Mutating a minibinder against an Aeromonas cell division protein

The binder covered a largely nonpolar surface of an Aeromonas cell division protein, where leucines, alanines and histidines projected from two helical stretches.

Target sequence: MKVIALQGIRGGVGTTAIVAGLAQAAHEQGARVLAVDLCPDNQLGIHLGLPHDDPGGWSRLTQPAREWRGALHRREEGLDLLSHGGGEGASAEWLAGIDGYDLVLLDLPLGMAPVIPCRRLLVVNADANCHVRLHRHPWAADERLLVTQFSSQRALQQGLLDLWLAGGLPLLNLHLHRDEAMAEAMAAKLPVGRYAPTSLVAHELAALATWCLAEGEAPR

Starting binder sequence: SSDREREELIERIEELIEELGDTPDGDVVEILLDIYLESGSKNLAYLEVLIRLAEKFLEEQREREARR

Predicted structure:
């Protein structure tokens, strides 16, 4: 079972839409996928078609270690969601008991450390604000940098990508390009691979899903 | 020496910042240089990339001025 946490360097970088799109892409490749929303703002479910007023969520459970399976939302056969629910006081230690999936994706809020062993993707936009934050970022082992909403035609964005490479930051060989299909998919309450399967960003999320599922505990 | 080369690259970036003037692009290049200097970095490749970015900004600025 592979566990991958996605976390933005700041708010507004689009992490939750990526988790939804990545979950769908991995599912389409035949994986049994669980997407877990650890963010109190409870947005991941909306990107996967849950109503805004859904009363569920793992954070509302009295005993999530015993009860988390009962809070699952099945999106499709082999694609499950645990929404946050906006509740207080619940510990995420129950994540250690998750089984039955090929891939678990964690939508990790800003500043939260993961509570289980996982690979970490730090999500950024190619802008000056993210560059300043990266300068002070305390890198974890196995943490990789994922650039999203990227436009190589914008001099600042290409220049920042080049600076990060020159600085030895742990960039993935894959970037997610700016694509209006992501915003449209969010408005449609669908992951982008369902909304616009032929879009550039849907193809890039498919490539990212392949990377997530690959048998690669160490680089070669 | 590499210290001399580093100083020459920094001086070139400072010249480019002056040519960009009091503009958002000039402010960005200045911030990127300040972060490099504050870090104590000796990485010449970073400075070379920053020069190329500043030169690209100048090219775009001159193109906009040529179109009015």
């Amino acid at each position: 079972m592979k566990v991958i946490a996605l976390q933005g360097i700041r708010g507004g970088v689009g992490t939750t839409a990526i988790v939804a799109g990545l979950a769908q892409a991995a599912h389409e490749q035949g994986a049994r996928v669980l997407a877990v929303d650890l963010c109190p703002d409870n947005q991941l479910g909306i990107h996967l078609g849950l109503p805004h007023d859904d009363p569920g969520g793992w954070s509302r459970l009295t005993q999530p270690a015993r009860e988390w399976r009962g809070a699952l939302h099945r999106r499709e056969e082999g694609l499950d969601l645990l929404s946050h629910g906006g509740g207080e006081g619940a510990s995420a230690e129950w994540l250690a008991g998750i089984d039955g999936y090929d891939l678990v994706l964690l939508d990790l809020p800003l500043g939260m450390a993961p509570v289980i062993p996982c690979r970490r993707l730090l999500v950024v936009n190619a802008d000056a604000n993210c560059h300043v934050r990266l300068h002070r970022h305390p890198w974890a082992a196995d943490e990789r940098l994922l650039v999203t909403q990227f436009s190589s035609q914008r001099a600042l964005q290409q220049g920042l990508l080049d600076l990060w490479l020159a600085g030895g930051l742990p960039l993935l060989n894959l970037h997610l390009h700016r694509d209006e299909a992501m915003a449209e998919a969010m408005a449609a309450k669908l992951p982008v691979g369902r909304y616009a399967p032929t879009s550039l960003v849907a193809h890039e999320l498919a490539a990212l899903a392949t990377w997530c599922l690959a048998e690669g505990e160490a680089p070669r | 020496s590499s210290d001399r080369e580093r100083e020459e690259l920094i001086e070139r970036i400072e010249e480019l910042i002056e040519e960009l003037g009091d503009t958002p692009d000039g402010d960005v290049v200045e911030i990127l240089l300040d972060i490099y200097l504050e870090s104590g970095s000796k990485n010449l490749a970073y400075l070379e990339v920053l020069i190329r970015l500043a030169e690209k900004f100048l090219e775009e600025q001159r193109e906009r001025e040529a179109r009015r």

Target residues named here are all numbered above 100, and binder residues below 70. The binder's second helix placed Leu32 and Ile35 against the stretch bearing His131, Val132 and His135, with Leu32 also reaching Leu160 and Leu163. Its third helix ran along the stretch from Ala155 to Leu163, and Asn43, in the connecting loop, hydrogen-bonded to the backbone of Ala166.

All structures and binding effects were computed rather than measured, with a model scoring each interface. Each variant was built on and compared with the reference, the best design up to that point.

K56R ranked about level with the starting design. Lys56, in the third helix, had rested against Ala155, whereas arginine only grazed Ala155 and Gln153. The exchange preserved the positive charge, and the lost packing apparently mattered little. The reference was unchanged.

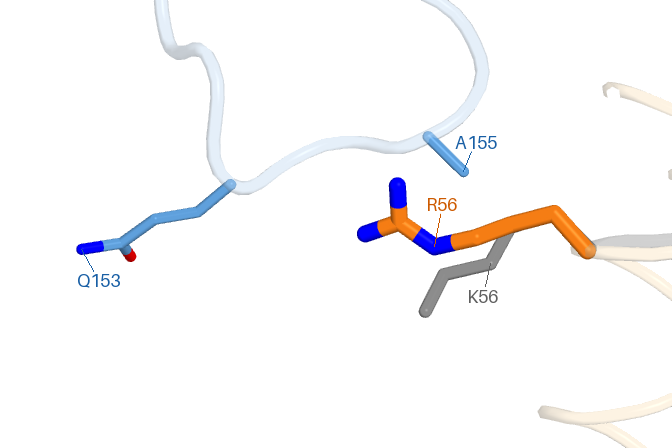
K56R near Gln153 and Ala155, with the old side chain in gray, the new one in orange and target residues in blue. Throughout, dashed lines are the polar contacts of just the one model drawn; the text goes by what most predictions agree on, which may be fewer bonds.

L53A ranked worse and was discarded. Leu53, in the third helix, had lain across Ala155, Leu156 and Gly159, and with alanine the complex could not be placed reliably. Glycine has no side chain, so leucine probably filled a hollow that a methyl group could not.

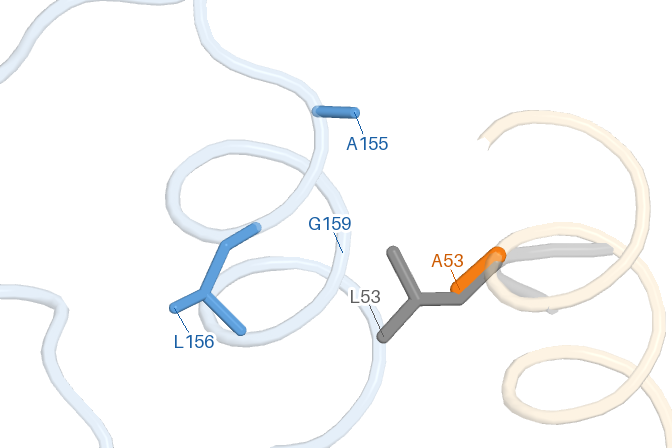
L53A laid onto the earlier design's pose, with Ala155, Leu156 and Gly159.

F57L was superior by the score and became the reference. Phe57, one turn further along, had contacted Ala155 and Leu156, while leucine merely brushed Ala155. Leu53 also lost its contact with Ala155, but Val28 in the second helix now met Leu156. Removing the ring may have let that helix settle against the target.

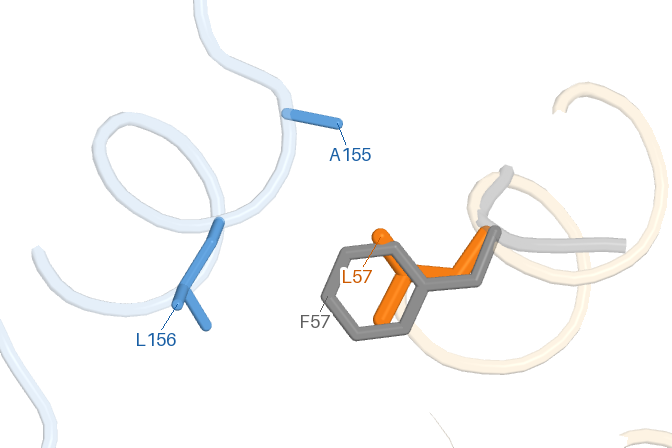
F57L beside Ala155 and Leu156.

Y46F left the ranking essentially unchanged and was not kept. Tyr46, early in the third helix, had hydrogen-bonded to His131. Phenylalanine lacked the necessary hydroxyl but kept the ring against His131 and Leu163, and Leu50 gained contact with Leu163. The hydrogen bond therefore seemed dispensable.

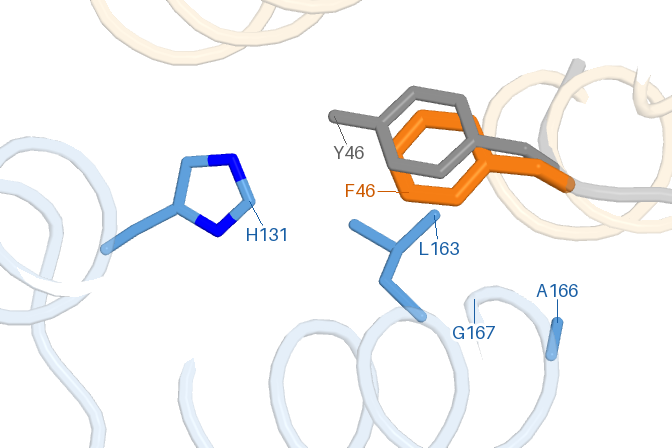
Y46F with His131, Leu163, Ala166 and Gly167.

N43V was expected to be a far weaker binder and was rejected. Valine could not reproduce the side-chain hydrogen bond from Asn43 to the Ala166 backbone, and no dependable binding arrangement emerged. Its branched side chain may also have suited the loop poorly.

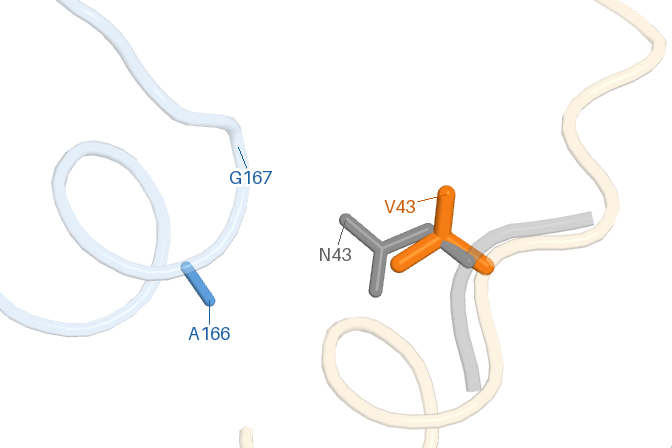
N43V near Ala166 and Gly167.

S39L+L50V ranked far below the reference and was set aside. Ser39, in the second helix, had only skimmed His135, as Leu50 in the third had skimmed Leu163. The variant's position on the target was uncertain. Either crowding at position 39 or a shorter side chain at position 50 could have been responsible.

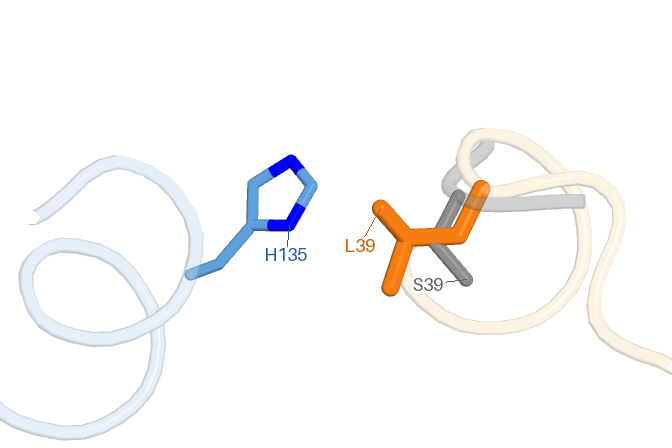
S39L beside His135.

L16V+K56R ranked better, and both mutations were carried forward. Position 16, in the first helix, made no consistent target contact with either side chain, and arginine at position 56 approached Ala155 as lightly as lysine had. The contacts offered no explanation. K56R alone had been neutral, but on an earlier reference, so neither mutation could be credited separately.

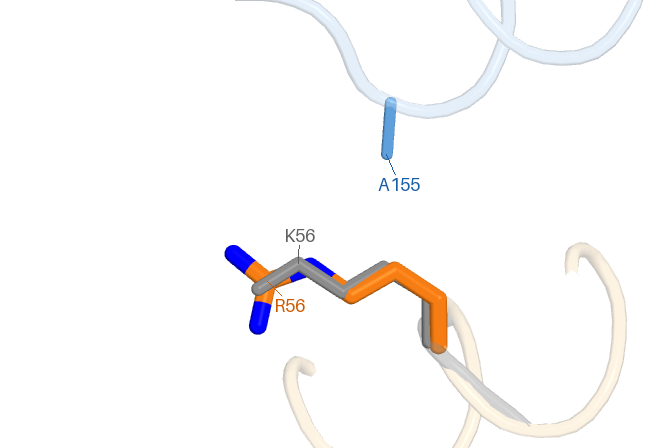
K56R near Ala155.

E60M was greatly inferior by the score and was not retained. Glu60, late in the third helix, had made only glancing contact with Ala155, whereas methionine sat against it. The added packing did not account for the decline, though the loss of a negative charge might have contributed.

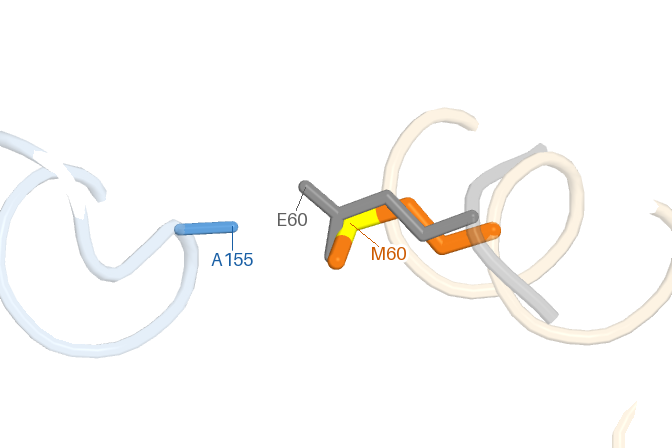
E60M beside Ala155.

I35F+S39L ranked much worse, leaving the reference in place. Ile35 had fitted against Val132 and His135, with Ser39 at the fringe of His135. With both enlarged, the model found no convincing arrangement, possibly because the second helix was crowded. S39L had now appeared in two poorly ranked variants, but never alone.

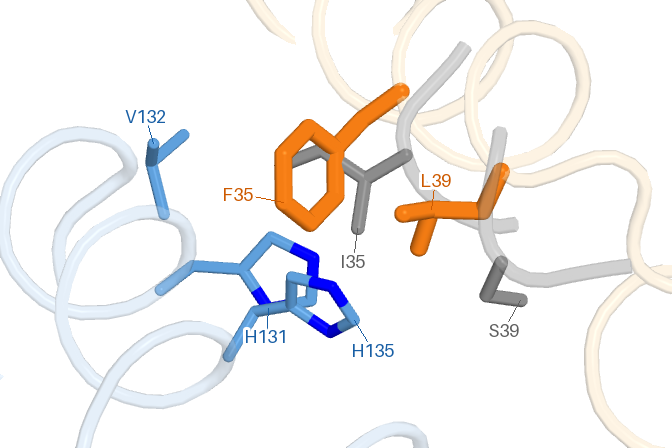
I35F+S39L with His131, Val132 and His135.

V28A scored much like the reference and was not adopted. Val28 had touched Ala128 and Leu156. Alanine kept only Leu156, while Tyr46 gained packing against His131. This end of the second helix appeared to tolerate a smaller nonpolar residue.

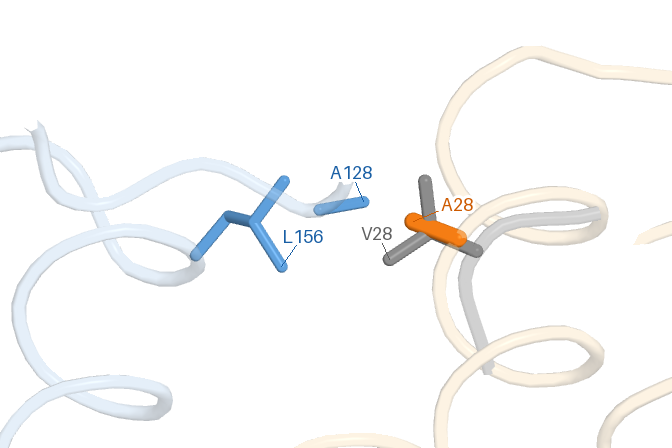
V28A with Ala128 and Leu156.

Y46L was expected to be a stronger binder and became the reference. Leucine gave up the hydrogen bond to His131, kept the contact with Leu163 and added one with Ala166. Elsewhere, Leu32 lost Leu163 and Asn43 lost its backbone hydrogen bond. Nonpolar packing toward Ala166 may have outweighed these losses, although the contacts alone did not clearly favor the variant.

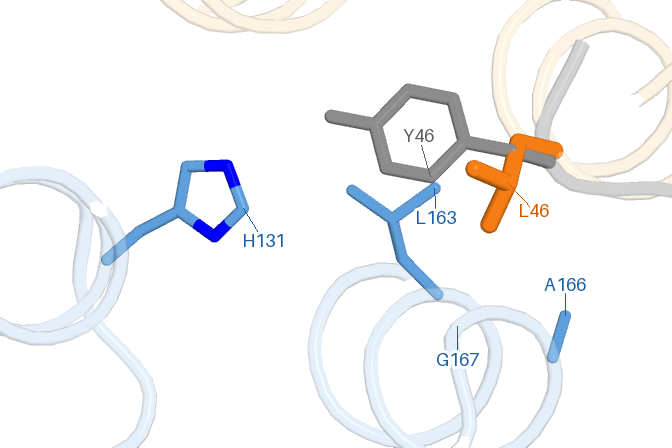
Y46L with His131, Leu163, Ala166 and Gly167.

L32I ranked better still and was kept. Leu32 had contacted His131 and Leu160, while isoleucine retained only Leu160. The two side chains are equal in size but branch at different carbons, so a subtle difference in fit was plausible. No new contact accounted for the gain.

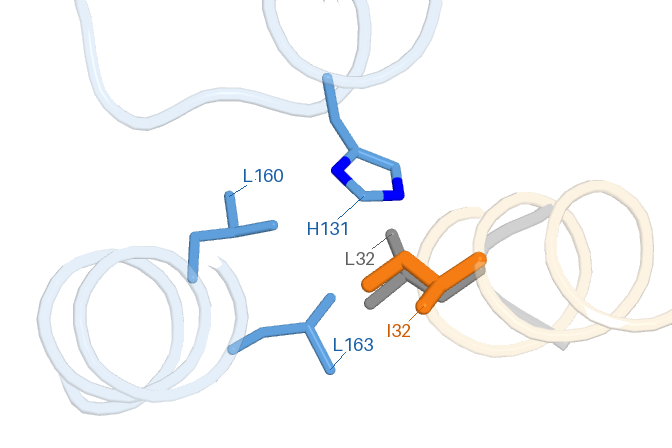
L32I with His131, Leu160 and Leu163.

L46Y, which restored the original tyrosine, was superior by the score and became the reference. Like the leucine it replaced, tyrosine lay against Leu163, Ala166 and Gly167, with no hydrogen bond to His131. Ile32 and Leu50 gained contact with Leu163, and Asn43 recovered its bond to Ala166. Leucine had ranked higher alongside Leu32 and tyrosine alongside Ile32, suggesting that positions 32 and 46 had to fit around Leu163 together.

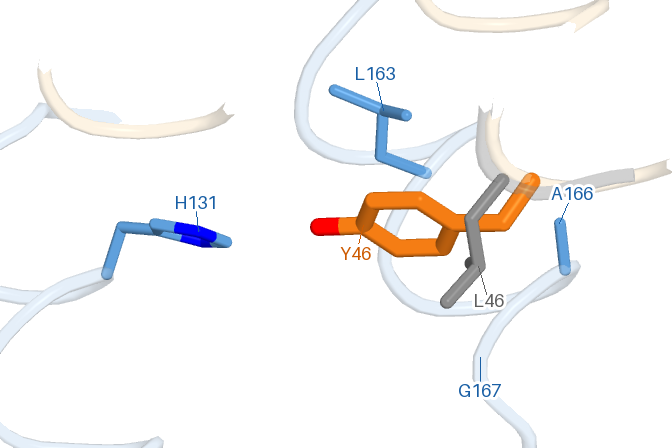
L46Y with His131, Leu163, Ala166 and Gly167.

N43W ranked far worse and was rejected. Tryptophan exchanged the backbone hydrogen bond for packing on Ala166 and Gly167. Tyr46 lost both of those contacts and bonded to His131 again, while Ile32 lost Leu163. The bulky ring appeared to displace tyrosine and disturb the surrounding fit.

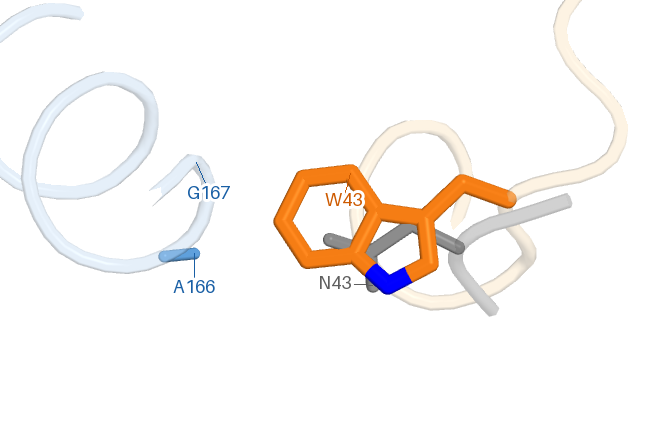
N43W beside Ala166 and Gly167.

L53F was expected to be a weaker binder and was not kept. Phenylalanine retained leucine's contacts with Leu156 and Gly159 and also reached Leu163. Val49 gained Ala166, but Ile32 lost Leu160. Taken with L53A, this suggested that the hollow over Gly159 suited a side chain of intermediate size.

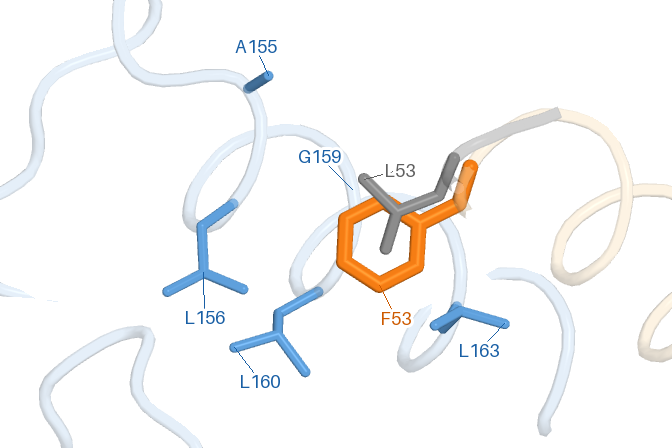
L53F with Ala155, Leu156, Gly159, Leu160 and Leu163.

N43D+L50I was inferior by the score, and the reference stood. Aspartate lost the hydrogen bond to Ala166 and scarcely met that residue, while isoleucine drew back from Leu163, against which Leu50 had packed. Aspartate normally cannot donate a side-chain hydrogen bond as asparagine does, but either mutation could have caused the decline.

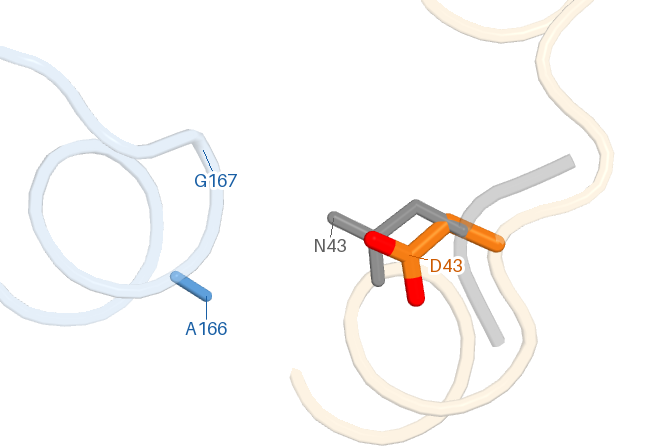
N43D near Ala166 and Gly167.

The best design overall carried L16V+L32I+K56R+F57L, with tyrosine restored at position 46. It ranked far better than the starting design, and its interface was predicted with confidence.

Final binder sequence: SSDREREELIERIEEVIEELGDTPDGDVVEIILDIYLESGSKNLAYLEVLIRLAERLLEEQREREARR

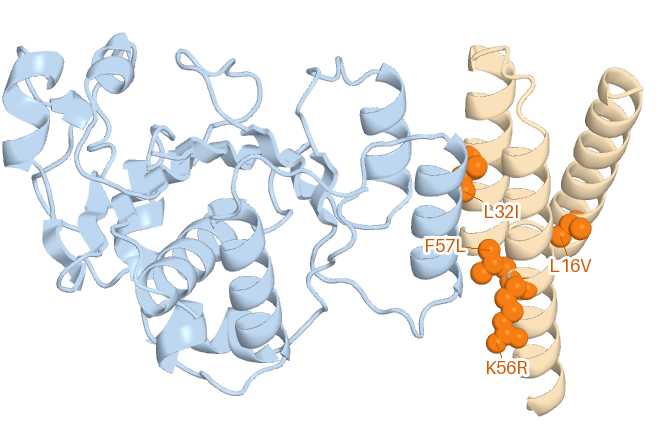
The final complex, with the target in pale blue, the binder in pale orange and side chains that differ from the start as orange spheres.

The predictions favored a closely fitted nonpolar interface centered on the target's Leu163, which was surrounded by the binder's Ile32, Tyr46, Val49 and Leu50. Ile32 also reached His131 and Leu160, Ile35 covered Val132 and His135, and a small nonpolar residue at position 28 met Leu156. Position 53 favored leucine over both alanine and phenylalanine, and position 57 favored leucine over phenylalanine. With Ile32 present, position 46 favored tyrosine lying toward Ala166 and Gly167, with no apparent need for a hydrogen bond to His131. Asparagine, able to bond to the Ala166 backbone, was the preferred residue at position 43.

The predictions argued against valine or tryptophan at position 43 and methionine at position 60. Larger residues at positions 35 and 39, valine or isoleucine at position 50, and aspartate at position 43 were also suspect, although these were tested only in pairs.